# Designing a minibinder for an HTH araC/xylS-type protein

The target is an HTH araC/xylS-type domain-containing protein from Enterobacteriaceae.

Target sequence: MGGGVCDERAESGPPGSARNGLSFRRWRHQLQLILALQLLIRGQTVQQTAQALGYDSTTAFITMFKKGLGQTPGRYHGSLATTSQ

Starting binder: PPLSEEEYNEFIRLAFEETKEDARKVVREAKKKGKKGAIKLLLKILKELEPFYKENNPEVHKEHLEFIREVEKEI

Structure prediction before any mutation:
């Protein structure tokens, strides 16, 4: 009789999570920020950039970008840093 | 399906090379358009990538440090 068949919850112990877990996800986010910056400086809108990166919403992209870089992406599309400070 | 260590290291190498290409485009466009603030943001991102490479691919880490120095000269 199969002992664990009905209990489909896999023991998901995250072995080596420092190697492939949170640091990998942070790394991917940083790569996305570089691509975002490249698209924005070349003239893509914030919405177009979010779509190119595969975000379901422009708001989610803005949140990620601001969290990563401390500034909103709109600063790089249509205007210079208006106050430069 | 987990990647083998070799496949994982190769994936990191490829992403690093692609990222360098994207970063160089940022530098060129920023210089052309007088937006050196974008180069400073790029440099911040590049420095935050370093710990991951140090832990996951020492060869890429060494090249990444050299690239950071290259970008710093553009500021």
């Amino acid at each position: 009789m199969g002992g664990g068949v009905c209990d489909e919850r896999a023991e998901s112990g995250p072995p080596g999570s420092a190697r492939n877990g949170l640091s990998f996800r942070r790394w991917r986010h940083q790569l996305q920020l570089i691509l975002a910056l490249q698209l924005l400086i070349r003239g893509q809108t914030v919405q177009q950039t979010a779509q190119a990166l595969g975000y379901d919403s422009t708001t989610a992209f803005i949140t990620m970008f601001k969290k990563g870089l401390g500034q909103t992406p709109g600063r790089y599309h249509g205007s210079l840093a208006t106050t430069s400070q | 399906p987990p990647l083998s260590e070799e496949e994982y290291n190769e994936f990191i190498r490829l992403a690093f090379e692609e990222t360098k290409e994207d970063a160089r485009k940022v530098v060129r466009e920023a210089k052309k358009k007088g937006k050196k603030g974008a180069i400073k943001l790029l440099l911040k991102i590049l420095k935050e990538l370093e710990p991951f490479y140090k832990e996951n691919n020492p060869e890429v880490h060494k090249e990444h440090l050299e690239f950071i120095r290259e970008v710093e000269k553009e500021i």

Every structure here is computed, and every binding outcome is inferred from those structures rather than measured.

## Around the target's Ile34 and Gln38

Problem: How does L42A, in binder helix 2, compare with the parent, our best design so far?

Solution: It probably underperforms, so the parent stays. Leu42 rests against the target's Ile34, whereas alanine only grazes target Leu37, and the binder shifts position. The longer hydrophobic side chain likely helps seat the helix.

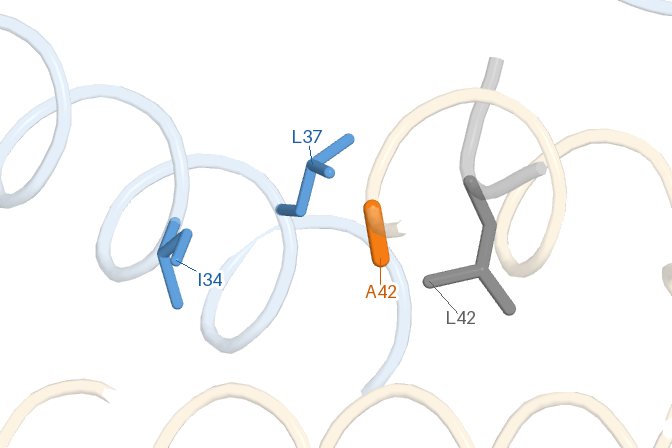
L42A beside target Ile34 and Leu37, with the old side chain gray, the new one orange and target residues blue. Each close-up shows one of several predicted models, with close polar atoms joined by dashes; the description keeps to bonds found in a majority of the models.

Problem: If helix 1 acquires D22K, which way does binding move?

Solution: Upward, most likely, and this becomes the parent. Asp22 only skims the target's Ile34, Leu35 and Gln38, while lysine packs against Leu35. Its long hydrocarbon stem plausibly suits that nonpolar surface better than a short carboxylate. Binder Lys35 also gains target Ile41, although binder Tyr53 loses its hydrogen bond and packing with target Trp27.

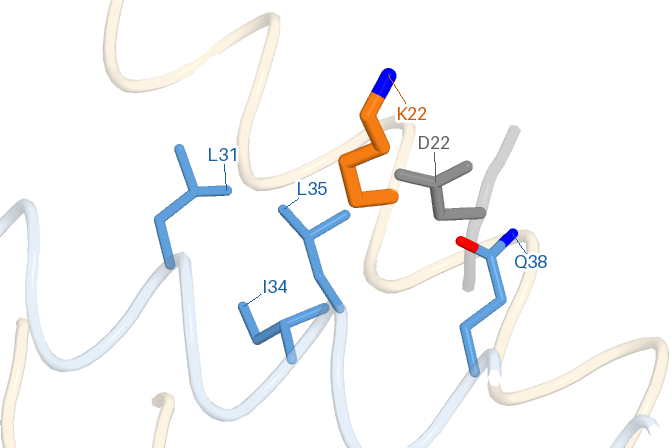
D22K with target Leu31, Ile34, Leu35 and Gln38.

Problem: Does V26L, one turn along, help, hurt or do neither?

Solution: It is predicted to be neutral and is not kept. Leucine retains valine's contacts with target Leu37 and Gln38 and adds Ile41. Gains and losses elsewhere may cancel: binder Lys22 forms a backbone hydrogen bond to Gln38, but binder Lys33 loses its bond to the Ile41 backbone, and some nearby packing disappears.

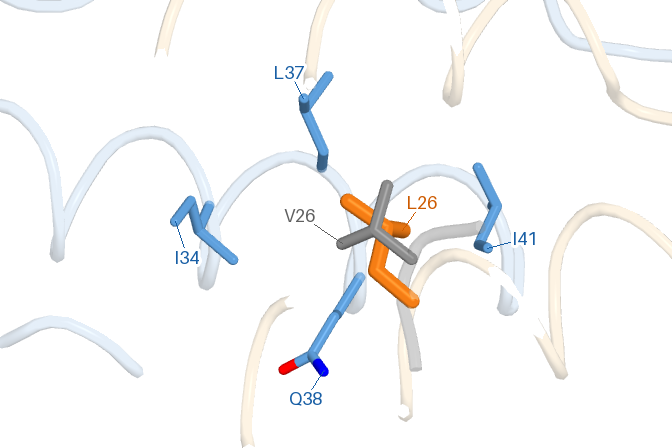
V26L with target Ile34, Leu37, Gln38 and Ile41.

Problem: How does I45T, in helix 2, fare against the parent?

Solution: It probably does worse and is dropped. Ile45 spans the target's Gln30, Leu33, Ile34, Leu37 and Leu69, but threonine reaches only Leu33 and Ile34. A smaller, more polar side chain seems a poor filling for this largely hydrophobic patch.

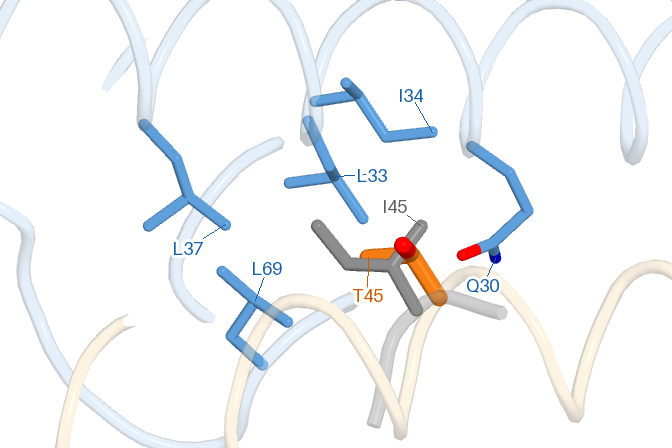
I45T with target Gln30, Leu33, Ile34, Leu37 and Leu69.

## Helix 3 and the end of helix 2

Problem: Suppose helix 3 acquires E66K. Where does binding go?

Solution: Probably nowhere, and the parent stays. Neither glutamate nor lysine holds a steady contact with the target, which may be why reversing the charge matters so little. A hydrogen bond appears between binder Tyr8 and target Asn20, without evident benefit.

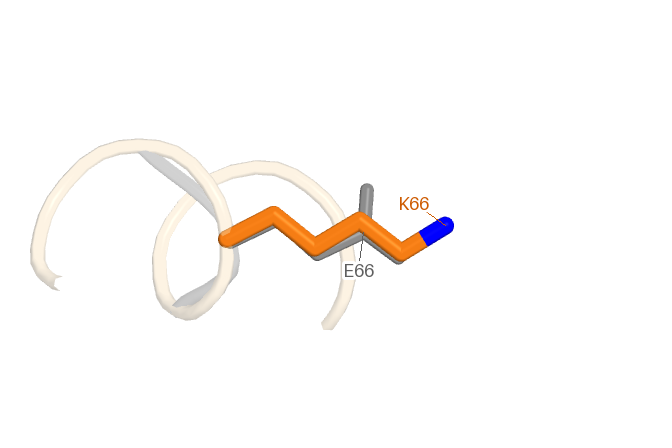
E66K, with the old binder laid onto the new pose and no target residue near enough to draw.

Problem: Is F52I, late in helix 2, helpful, harmful or neutral?

Solution: Neutral, by prediction, so it is set aside. Phe52 lies against the target's Ser23, Phe24 and Trp27, and isoleucine trades Phe24 for Arg26. Hydrophobic bulk apparently serves here without an aromatic ring.

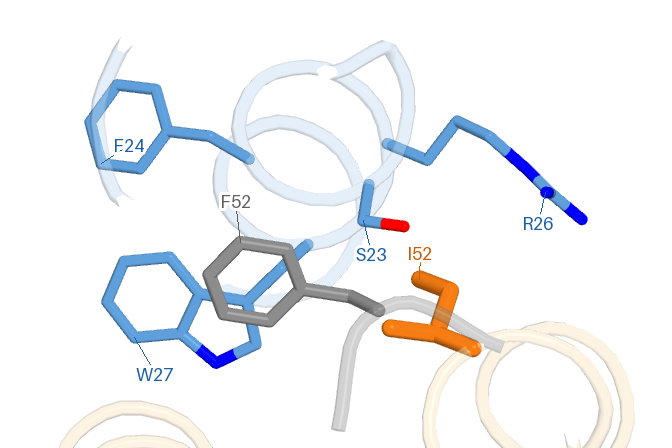
F52I with target Ser23, Phe24, Arg26 and Trp27.

## Along helices 1 and 2

Problem: How do A23P and E48Y together compare with the parent?

Solution: They probably fall far below it and are discarded. The variant has no reliable modelled placement on the target. In the parent, Ala23 brushes target Ile34, while Glu48 forms a salt bridge with target Arg26 and packs against Gln30. Proline could distort helix 1, and tyrosine cannot make that salt bridge, but the effects cannot be separated.

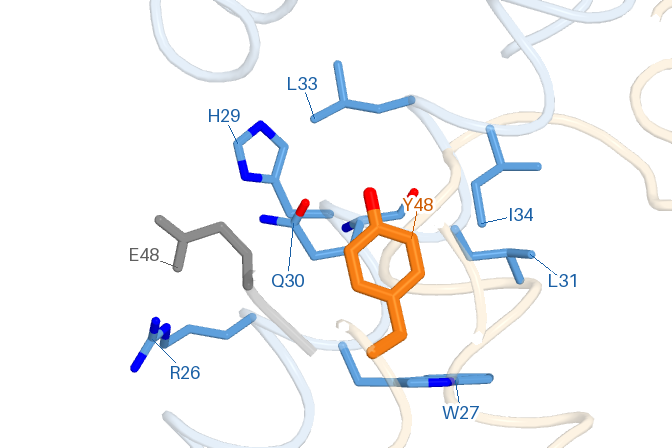
E48Y laid onto the parent's pose, near target Arg26, Gln30 and Leu33.

Problem: What happens to binding with A23S and K36R?

Solution: It most likely stays flat, and neither is kept. Serine, like alanine, only brushes target Ile34, and neither lysine nor arginine at binder position 36 engages the target steadily. Both conservative changes appear to be tolerated.

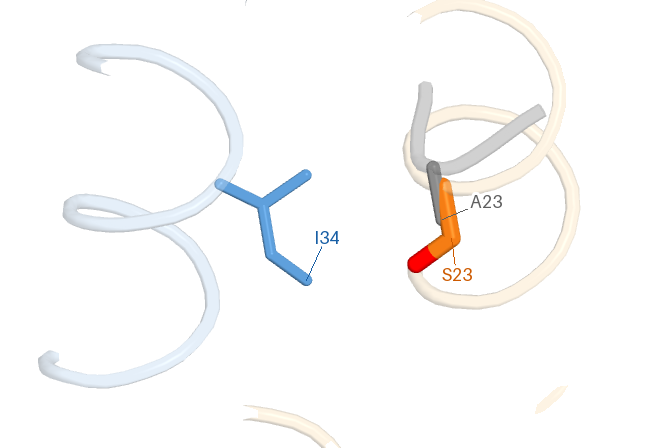
A23S beside target Ile34.

Problem: Does L42F help, hurt or leave things unchanged?

Solution: It is predicted to hurt badly and is dropped. Leucine packs against target Ile34, but with phenylalanine no convincing bound arrangement emerges. The rigid ring may be too bulky. Since alanine also fares worse, this site seems to need an intermediate size.

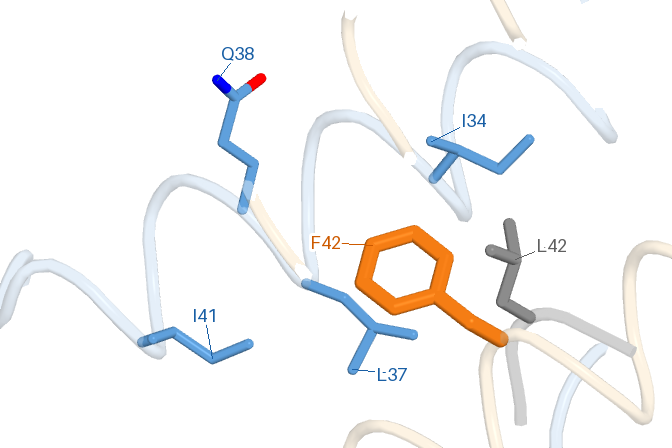
L42F with target Ile34, Leu37, Gln38 and Ile41.

Problem: How does the helix 2 pair E48M and Y53E measure up?

Solution: It probably matches the parent, which stays. Met48 gives up glutamate's contacts with target Arg26 and Gln30 and lies against His29, Leu33 and Gly68. Glu53 packs against target Trp27, which tyrosine only grazed. The binder shifts, and its Thr19 loses a hydrogen bond to Trp27. The Arg26 salt bridge therefore looks dispensable, at least in this combination.

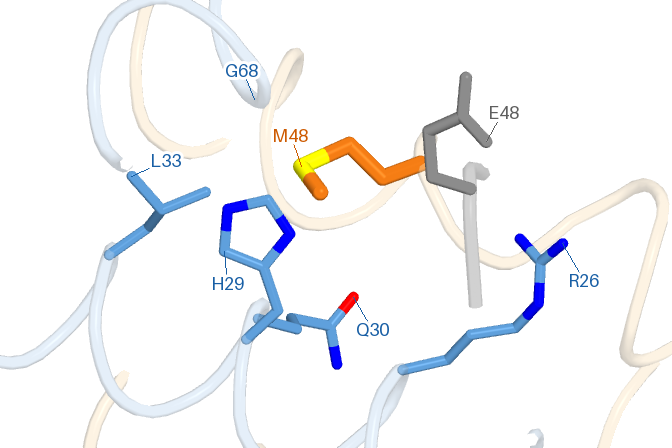
E48M with target Arg26, His29, Gln30, Leu33 and Gly68.

Problem: If helix 1 takes on V26D and E29Q, which way does binding move?

Solution: Sharply downward, most likely, and the pair is discarded. The model finds no dependable way to seat this binder. Aspartate puts a charge where valine packed against target Leu37 and Gln38, while glutamine removes the charge behind Glu29's salt bridge with target Arg42. Either change, or both, could be responsible.

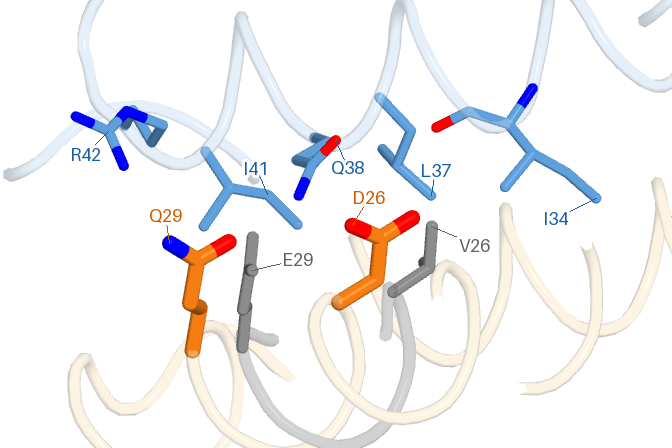
V26D and E29Q with target Leu37, Gln38, Ile41 and Arg42.

Problem: Are L3V, in the opening loop, and F11Q, in helix 1, helpful, harmful or neutral?

Solution: They are predicted to be neutral and are not kept. Valine loses leucine's faint contact with target Ser17, and glutamine only skims target Phe24, where phenylalanine packed. Neither original contact seems essential.

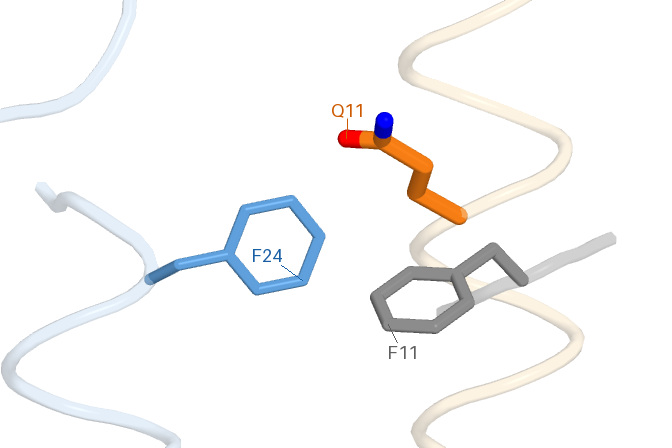
F11Q beside target Phe24.

Problem: How do E18P and N56Q compare with the parent?

Solution: They probably underperform and are dropped. Glu18 lightly touches target Trp27 and Leu31, whereas proline makes no lasting contact. At the end of helix 2, position 56 trades a slight contact with target Arg19 for one with Asn20. Binder Thr19 loses its hydrogen bond to Trp27, although binder Tyr53 regains one. Proline may disturb helix 1, but this trial does not isolate it.

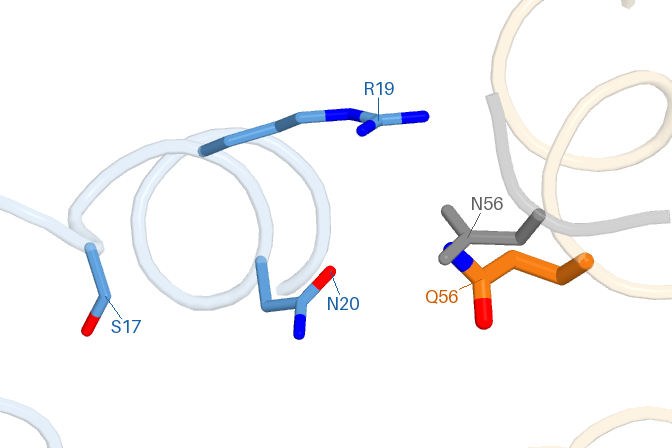
N56Q with target Ser17, Arg19 and Asn20.

Problem: Suppose helix 2 acquires L42M and F52M. Where does binding go?

Solution: It is expected to stay level, so the parent remains. Met42 preserves leucine's packing against target Ile34, consistent with a need for a medium-sized hydrophobic residue. Met52 keeps target Ser23 and Trp27 but loses Phe24, again suggesting that the ring is optional.

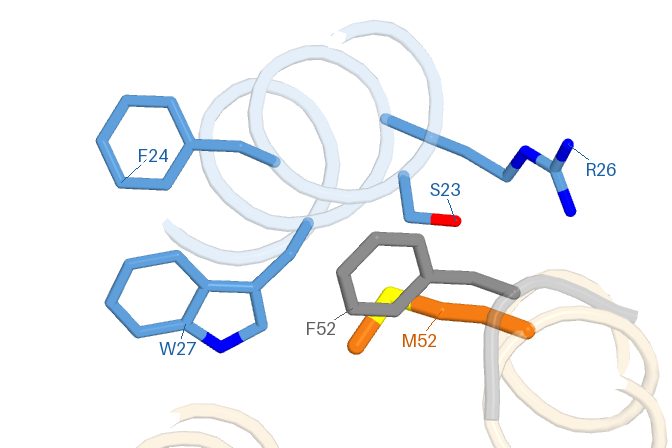
F52M with target Ser23, Phe24, Arg26 and Trp27.

## Facing the target's Phe24 and Trp27

Problem: Do A15M and E18L, in helix 1, help, hurt or do neither?

Solution: They are predicted to help, and this variant becomes the parent. Ala15 packs only against target Trp27, while methionine also reaches Phe24. Leu18 settles against Trp27, which glutamate merely skimmed. Binder Thr19 exchanges its hydrogen bond to Trp27 for packing against target Trp27, Leu31 and Ile34. Fuller hydrophobic coverage of the aromatic rings likely explains the gain, though the credit belongs to the pair.

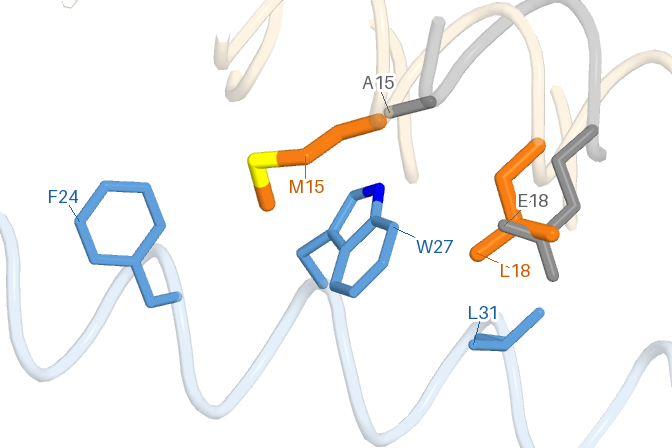
A15M and E18L with target Phe24, Trp27 and Leu31.

Problem: How does M15L compare with this parent?

Solution: It probably matches it, so methionine stays. Leucine covers the same target residues, Phe24 and Trp27, suggesting that either hydrophobic side chain will do. A new hydrogen bond from binder Glu55 to target Ser23 brings no clear advantage.

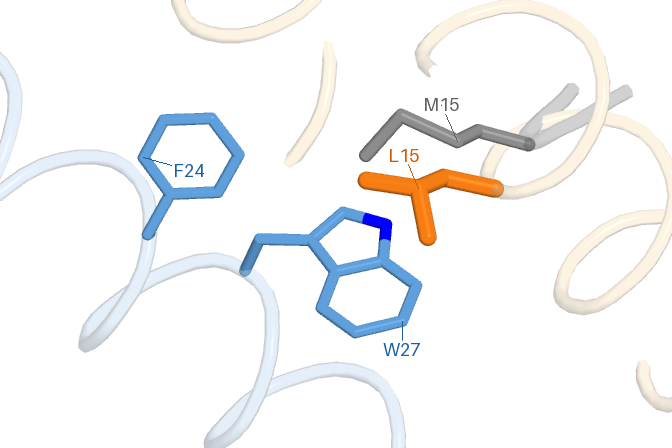
M15L with target Phe24 and Trp27.

## The whole interface

The best design carries A15M, E18L and D22K, and is predicted to bind far better than the starting binder, with a confidently modelled interface.

Final binder: PPLSEEEYNEFIRLMFELTKEKARKVVREAKKKGKKGAIKLLLKILKELEPFYKENNPEVHKEHLEFIREVEKEI

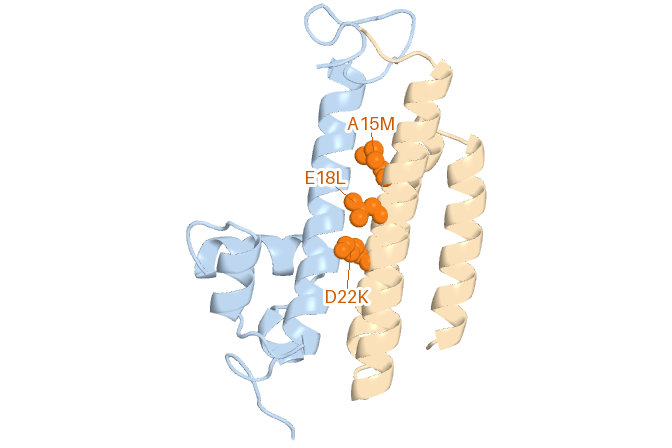
The final complex, with the target pale blue, the binder pale orange and side chains that differ from the start as orange spheres.

What does this target want? The predictions favor hydrophobic coverage of its Phe24 and Trp27, supplied by binder Met15 or Leu15 together with Leu18, and by phenylalanine, isoleucine or methionine at 52. They favor lysine over aspartate at binder position 22, against target Leu35.

Around target Ile34 and Leu37, they favor binder Ile45, leucine or methionine at 42, and valine or leucine at 26. The best model also retains binder Leu41 against target Leu37, Leu69 and Tyr76, and binder Glu29 paired with target Arg42, though neither is tested alone.

The predictions disfavor alanine or phenylalanine at binder position 42 and threonine at 45. Proline within helix 1 and the pairing of Asp26 with Gln29 also look best avoided, bearing in mind that this evidence comes from double mutations.